The binder covered a stretch of β-sheet on a DUF493 family protein from Victivallis, including its C-terminal strand, and reached onto a neighbouring helix and several loops. Much of this surface was hydrophobic, with charged residues around it. The binder was a 124-residue nanobody, numbered here sequentially rather than by an antibody scheme.

Target: MAKQIDPQKQELRFPVDWEFRVIVETAKAEAARPALAAVLEKYEQPPLLHNGLNSSSGRYQTFKAPATLISREMMEALAADLAAVEGVKFVL

Starting nanobody: QVQLVESGGGLVQTGDSLRLSCAASGRTSSNYAMGWFRQAPGKERELVAAIRWSDGDTYYADFAKGRFTISRDNAKNMLYLRMSSLKPEDTAVYYCAATTLYRRSGRGGAHIYWGQGTQVTVSS

Co-folded model of the target and the binder:
Amino acid sequence: MAKQIDPQKQELRFPVDWEFRVIVETAKAEAARPALAAVLEKYEQPPLLHNGLNSSSGRYQTFKAPATLISREMMEALAADLAAVEGVKFVL
Amino acid sequence: QVQLVESGGGLVQTGDSLRLSCAASGRTSSNYAMGWFRQAPGKERELVAAIRWSDGDTYYADFAKGRFTISRDNAKNMLYLRMSSLKPEDTAVYYCAATTLYRRSGRGGAHIYWGQGTQVTVSS
Repeated sequence: MAKQIDPQKQELRFPVDWEFRVIVETAKAEAARPALAAVLEKYEQPPLLHNGLNSSSGRYQTFKAPATLISREMMEALAADLAAVEGVKFVL
Repeated sequence: QVQLVESGGGLVQTGDSLRLSCAASGRTSSNYAMGWFRQAPGKERELVAAIRWSDGDTYYADFAKGRFTISRDNAKNMLYLRMSSLKPEDTAVYYCAATTLYRRSGRGGAHIYWGQGTQVTVSS
């Protein structure tokens, strides 16, 4: 994999294909999935989430949210909107 | 700004243990999460473990269950990943990552930071 992080500032170089990991409480995951897809659609990304690995405790489900990010401003706004969905515990 | 520096990688044998460290510097007072990702050549980056900073809640991928432990030291701004019972399949570059969340006048935002990565190689 090519390095996509600016070593001096530890920042991504844009544009970049990115795949957010969105970790959601299992009890909230069914409702969260369409809400997360709507966030992707707001940023003109395919509203397609892929299932990630389940947590070892069963308390969380992981979704993969791919996006083509054209700027840090877009990345930050999209990540914040994903994190605001009810039941989301982590966005990485 | 947050800066992340990983350390602790290396060449080990199957069955060994290894502790990775990630030193975080800069602003750390916000609501955020930290985690470890890994990527082997030709494979997708995969989440290994994550911890929410505010309450210490943790998440582990299935392959990490019972073998890996994520932990933090708030006073030192350190994130750790203790890996035990290492297998050749665990060979990868391990990256530390952090997400900080903030809100400004009528708009939310987040900063996402990545370290440079540290190589872990597990020989048979």

All structures here were computed, and every verdict rested on prediction rather than measured affinity. At each step, a script mutated the parent sequence, meaning the best design so far. Mutations were carried forward only if the variant was predicted to do better. Mutated positions always belong to the nanobody.

## Step 1: T99F+Y113H

In CDR3, T99 hydrogen-bonded to the backbone of target V91, while Y113 grazed target Q10. The variant's predicted grip loosened sharply, and the model found no convincing way to seat it. Phenylalanine lacks threonine's hydroxyl and needs more room, which may have suited a spot against the target's backbone poorly.

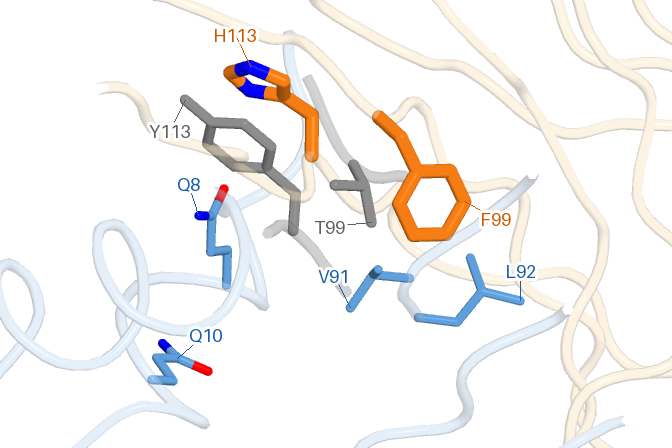
T99F+Y113H near target Q10, V91 and L92, with old side chains gray, new ones orange and target residues blue. These views use one predicted model apiece and draw its polar contacts as dashes; some don't hold up in repeat predictions, and the text doesn't count them.

## Step 2: R52L+G109D

R52 in CDR2 lay against target K89 and F90, despite sharing the lysine's charge. G109 in CDR3 brushed target E76 and A80. The predicted affinity trailed the parent's, and the binding position became uncertain. Leucine removed a like-charge pairing, but aspartate may have created another beside E76.

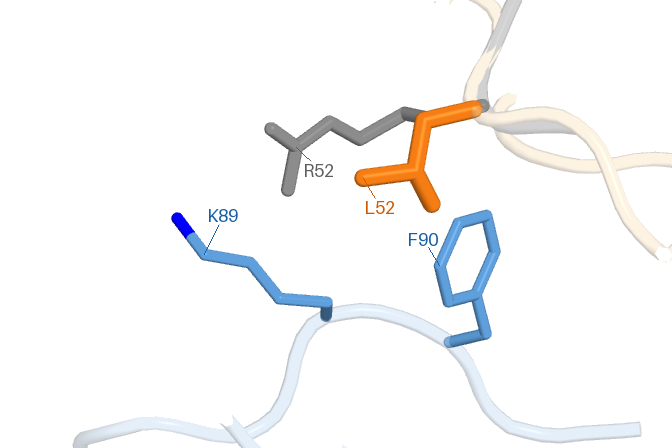
R52L, overlaid on the parent's pose, with target K89 and F90.

## Step 3: N31I+I112T

N31 in CDR1 had no lasting contact, whereas I112 in CDR3 rested on target F20. Here's what the pair did: it lowered predicted affinity. No reliable complex emerged, though smaller, polar threonine was plausibly a poorer partner for an aromatic ring.

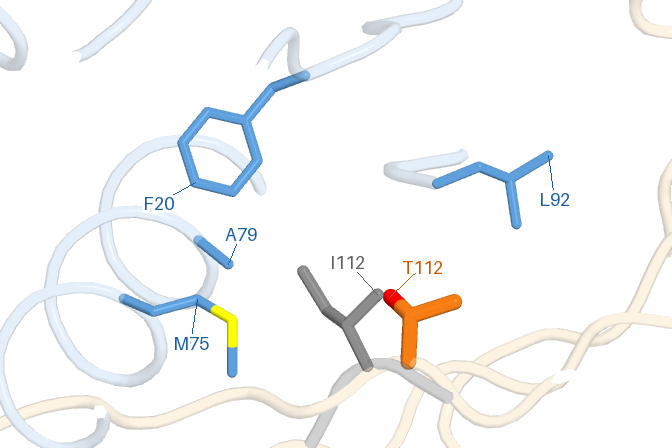
I112T among target F20, M75, A79 and L92.

## Step 4: Y59T+G109H

Y59 in CDR2 nestled among target I23, S55, Y60 and F90, and hydrogen-bonded to target T62 and the L53 backbone. G109 only skimmed the helix. The modelled grip became much looser, with no dependable pose. Threonine probably could neither fill the ring's space nor reach its polar partners.

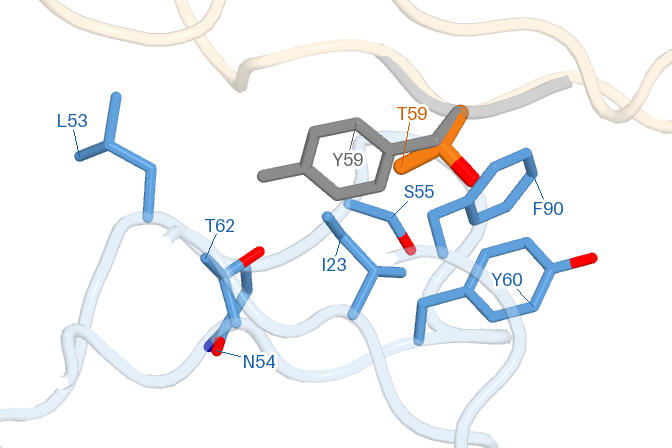
Y59T, overlaid on the parent's pose, with target I23, L53, S55, Y60, T62 and F90.

## Step 5: A50Y+Y102H

A50 in CDR2 touched target F90, and Y102 in CDR3 hydrogen-bonded to target E76. Expected affinity fell far short of the parent's, and the placement was unresolved. Tyrosine may have crowded a space suited to a methyl group, although the change at 102 could also have contributed.

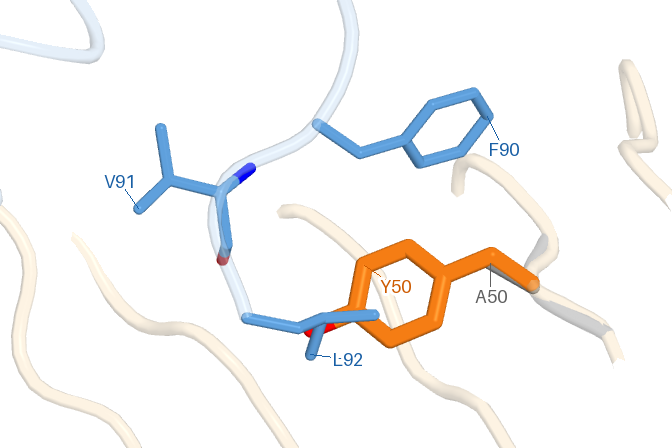
A50Y, overlaid on the parent's pose, beside target F90, V91 and L92.

## Step 6: T99I+G109P

This step revisited T99, bonded to the target's V91 backbone, and G109, at the edge of its helix. Together the mutations cut predicted affinity steeply, leaving no trustworthy pose. Isoleucine kept threonine's branching without its hydroxyl, and proline restricted a flexible backbone. Either could have been costly.

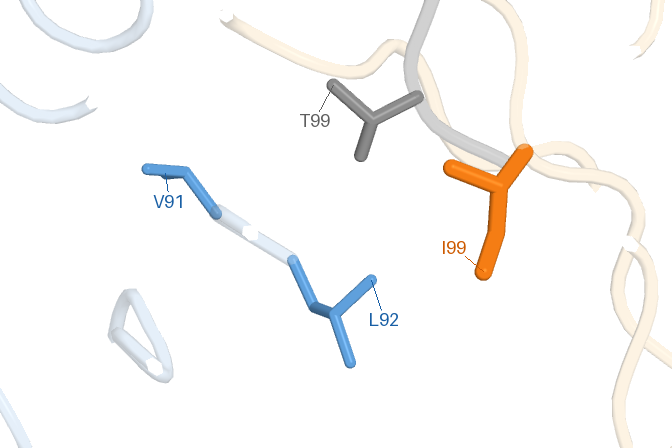
T99I next to target V91 and L92.

## Step 7: A50P+D57N

A50 sat against target F90, while D57 in CDR2 formed a salt bridge with target R59 and a hydrogen bond with target Y60. The computed grip slackened greatly, and the nanobody could not be placed with confidence. Proline may have distorted the backbone beside F90, and asparagine removed a charge, but their effects could not be separated.

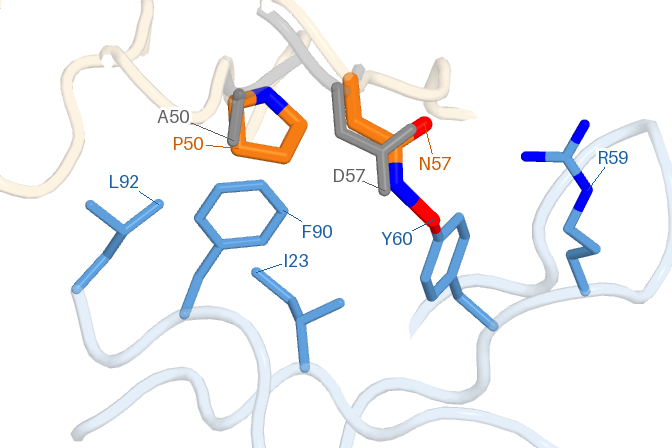
A50P+D57N with target I23, R59, Y60, F90 and L92.

## Step 8: G108K+H111A

In CDR3, G108 grazed target A80, and H111 both leaned on and hydrogen-bonded to target E76. The predicted affinity far exceeded the parent's, making this variant the new parent sequence.

K108 still only brushed A80, while A111 touched E76 without the hydrogen bond. These contacts did not explain the gain. A smaller residue at 111 or less flexibility at 108 might have helped the loop settle.

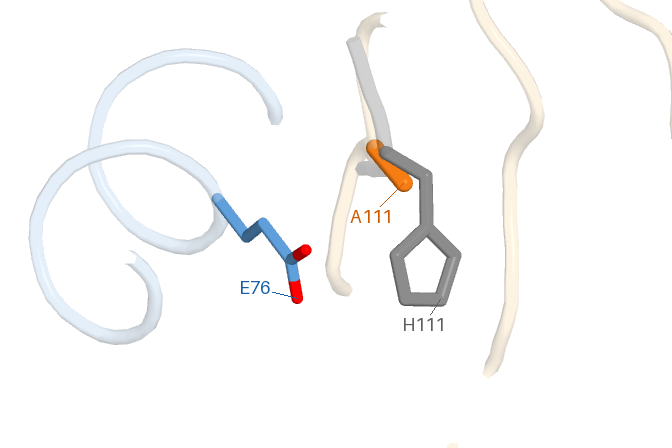
H111A beside target E76.

## Step 9: Y32F+A50V

In the new parent, Y32 in CDR1 lay on target F90 and V91 and hydrogen-bonded to the backbone of K89 and F90. A50 also touched F90. The effect of this pair was a large drop in predicted affinity.

F32 kept no stable contact, and V50 met target L92 instead. Nanobody A33 picked up F90, but framework contacts with target R21, I23 and K64 were lost. The missing hydroxyl, the extra bulk at 50, or both may have disturbed the fit.

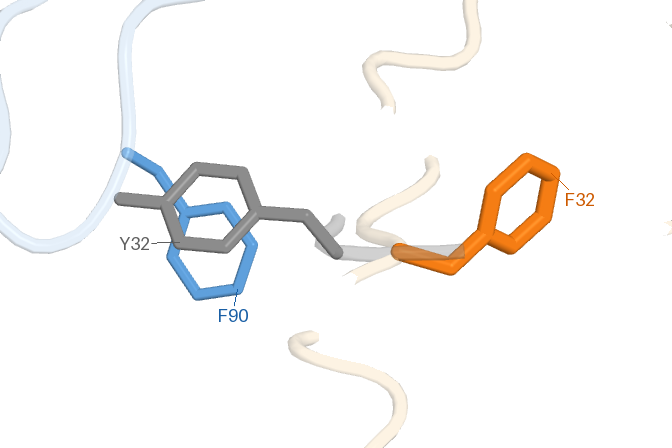
Y32F near target F90, with the parent overlaid on the variant's pose.

## Step 10: A33N+D57S

A33 in CDR1 lightly touched target F90 and L92, and D57 held target R59 and Y60. The variant's grip loosened considerably in the prediction.

N33 pressed against F90, but S57 had no lasting partner. Nanobody Y32 also lost its packing on target F90 and V91 and its bond to the K89 backbone. One added contact apparently could not offset these losses.

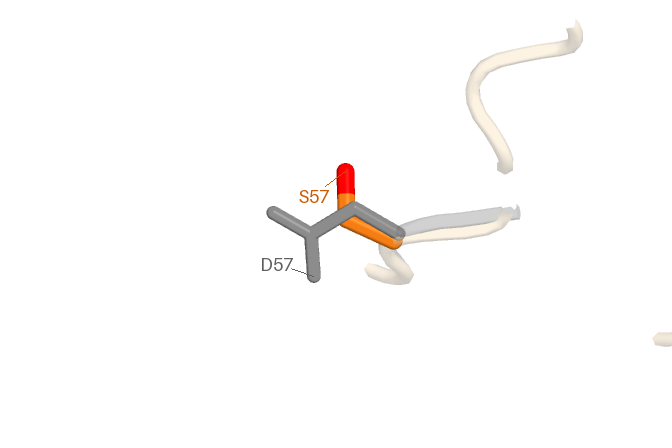
D57S, with the parent overlaid on the variant's pose and no target residue near enough to draw.

## Step 11: Y32R+T99K

Y32 and T99 both hydrogen-bonded to the backbone of the target's C-terminal strand, where Y32 also packed. Modelled affinity trailed the parent's by a wide margin.

R32 lost contact, while K99 reached target K89 and the backbone of A83 and V88. The pose shifted, and nanobody R52 left target F90 and paired with target E25. The long, charged side chains seemingly could not reproduce the original fit along the strand.

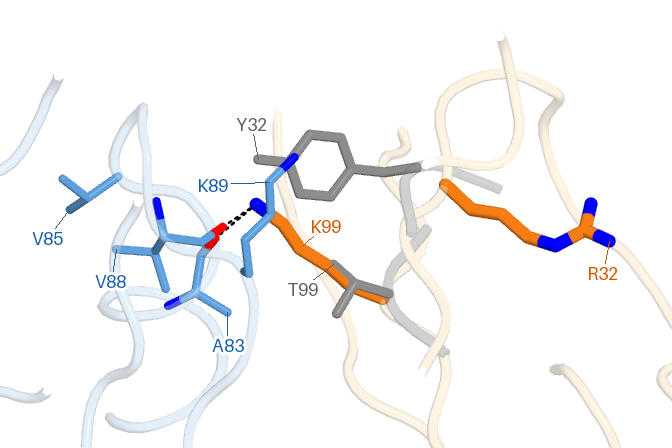
Y32R+T99K with target A83, V85, V88 and K89, the parent overlaid on the variant's pose.

## Step 12: R52K+A110G

R52 lay on target K89 and F90. A110 in CDR3 touched target A79 and A80 and shared a backbone hydrogen bond with E76. These changes lowered the predicted affinity.

K52 kept F90 and bonded to the K89 backbone. G110 retained its backbone bond but lost both alanine contacts, suggesting that the methyl group mattered. Framework contacts with target L53, N54 and S56 also disappeared.

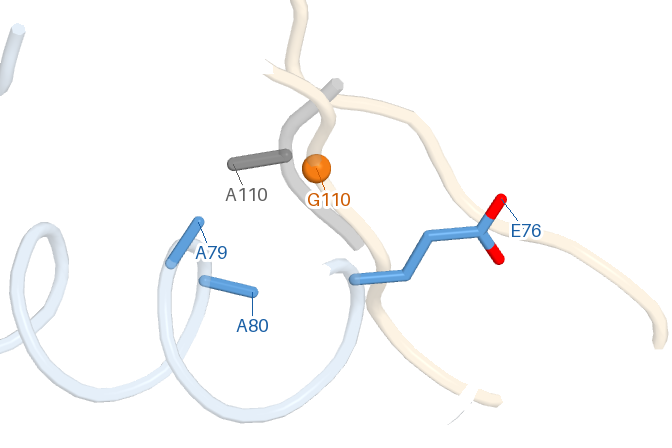
A110G against target E76, A79 and A80.

## Step 13: N31I+A33N

N31 still had no regular partner, and A33 only skimmed target F90 and L92. The predicted grip tightened, and the variant became the parent sequence.

I31 stayed out of contact, but N33 packed against F90 and hydrogen-bonded to the target's V91 backbone, a bond not seen in step 10. That plausibly helped, although contacts also shifted elsewhere, with the framework gaining target M1 and losing K64. Both mutations had appeared in losing pairs, so context evidently mattered.

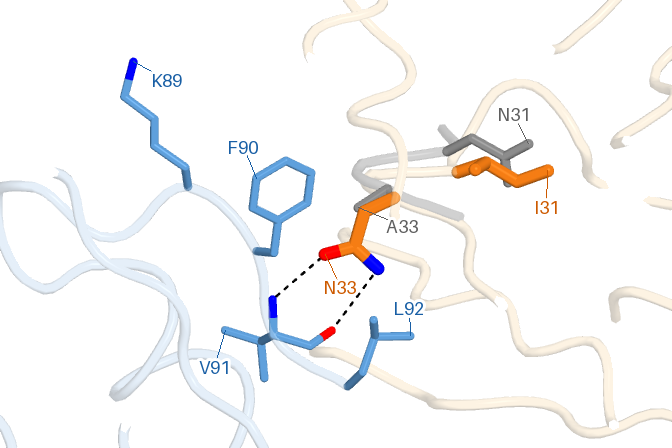
N31I+A33N with target K89, F90, V91 and L92.

## Step 14: T99I+I112L

T99 retained its bond to the target's V91 backbone, and I112 rested on target F20 and L92. The computed affinity was far below the parent's.

I99 touched V91 and L92 without a hydrogen bond, L112 moved to target W18, and nanobody Y32 lost its packing on target K89 and F90. Hydrophobic contact seemed a poor substitute for threonine's bond, though leucine's different shape may have shared the blame.

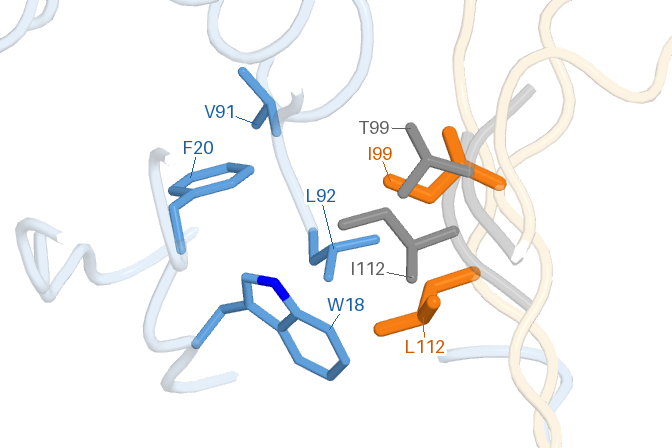
T99I+I112L among target W18, F20, V91 and L92.

## Step 15: R52L+G109S

R52 still lay across target K89 and F90, with G109 just reaching target E76 and A80. This pair sharply reduced predicted affinity, and no credible pose was found. R52L had now lost with two different partners, hinting that arginine's long side chain was worth the nearby like charge.

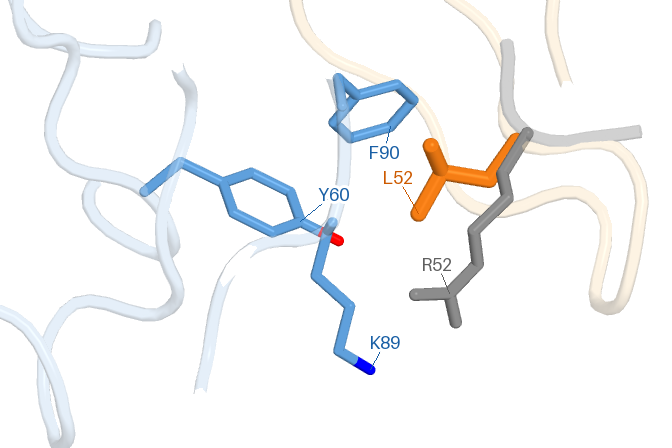
R52L, overlaid on the parent's pose, with target Y60, K89 and F90.

## Step 16: D57S+G109V

D57 bonded to target R59 and Y60, while G109 made only glancing contact with the helix. The modelled grip tightened, and this variant took over as the parent sequence.

S57 gave up both bonds, and V109 packed against target E76, which nanobody Y102 released. Nanobody N33 gained target L92, and R52 replaced Y32 in bonding to the target's K89 backbone. Valine may have fitted the helix well, and the salt bridge was evidently dispensable here. The parent now also carried N31I, but the contacts left it unclear why N33 and S57 worked together here and not in step 10.

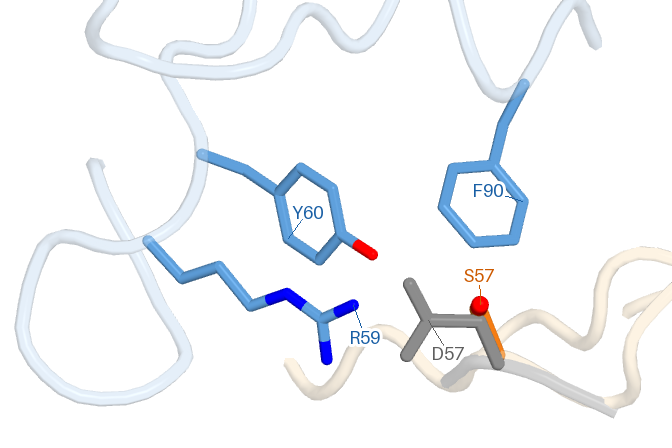
D57S near target R59, Y60 and F90.

## Step 17: Y59G+A110P

Y59 lay among target I23, S55, Y60 and F90 and bonded to T62. A110 held the target's helix at E76, A79 and A80. Predicted affinity fell well behind the parent's.

The nanobody adopted a different pose, with G59 scarcely reaching target R59 and Y60, and P110 displaced to target A83 and A84. Glycine has no side chain and proline no backbone NH, so two anchors were probably removed at once.

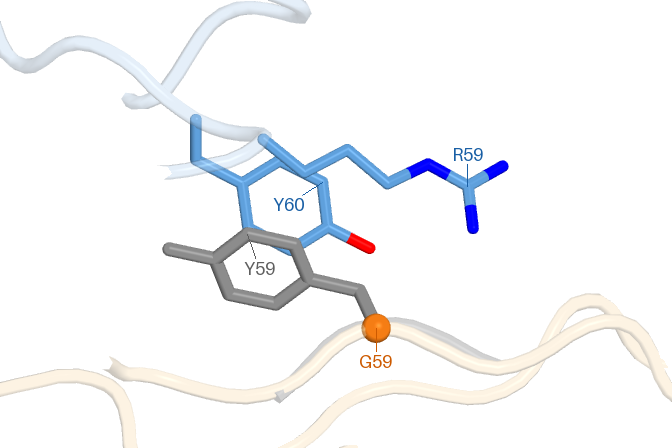
Y59G near target R59 and Y60, with the parent overlaid on the variant's pose.

## Step 18: Y32L+N33T

Y32 covered target K89, F90 and V91. N33 touched target F90 and L92 and bonded to the V91 backbone. The result was a lower predicted affinity.

L32 made no consistent contact, T33 kept the packing without the hydrogen bond, and nanobody R52 lost its bond to the target's K89 backbone. Both replacements may have lacked the necessary reach.

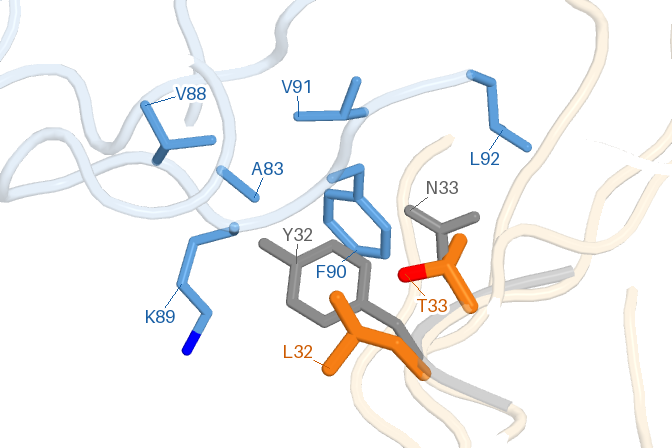
Y32L+N33T with target A83, V88, K89, F90, V91 and L92.

## The resulting design

The best design came from step 16 and carried N31I+A33N+D57S+G108K+G109V+H111A. It was predicted to bind far better than the starting nanobody, with a confidently modelled interface.

Final nanobody: QVQLVESGGGLVQTGDSLRLSCAASGRTSSIYNMGWFRQAPGKERELVAAIRWSDGSTYYADFAKGRFTISRDNAKNMLYLRMSSLKPEDTAVYYCAATTLYRRSGRKVAAIYWGQGTQVTVSS

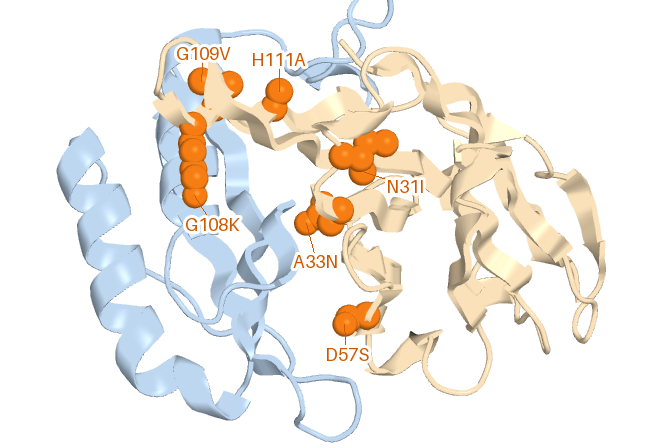
The whole final complex, with the target pale blue, the nanobody pale orange and mutated side chains as orange spheres.

## What the target wanted

Because mutations came in pairs, the lessons for single positions remain inferences. Along the target's K89 to L92 strand, the predictions favored both packing and hydrogen bonds to its backbone. That meant tyrosine at nanobody position 32, asparagine at 33, a small alanine at 50, arginine at 52 and threonine at 99. Tyrosine at 59 filled the adjoining patch around target I23 and Y60.

On the target's helix, the predictions favored a compact fit from nanobody V109 and A110, with R104 pairing with target E76. Isoleucine at 112 suited target F20 and L92, while the untested framework residues F37, R45, L47 and W114 extended the interface. The salt bridge at 57 and the hydrogen bond at 111 were expendable in the winning combinations.

The changes to avoid, by these predictions, were enlarging A50, shrinking Y59, and replacing Y32, R52, T99, A110 or I112, even with similar residues.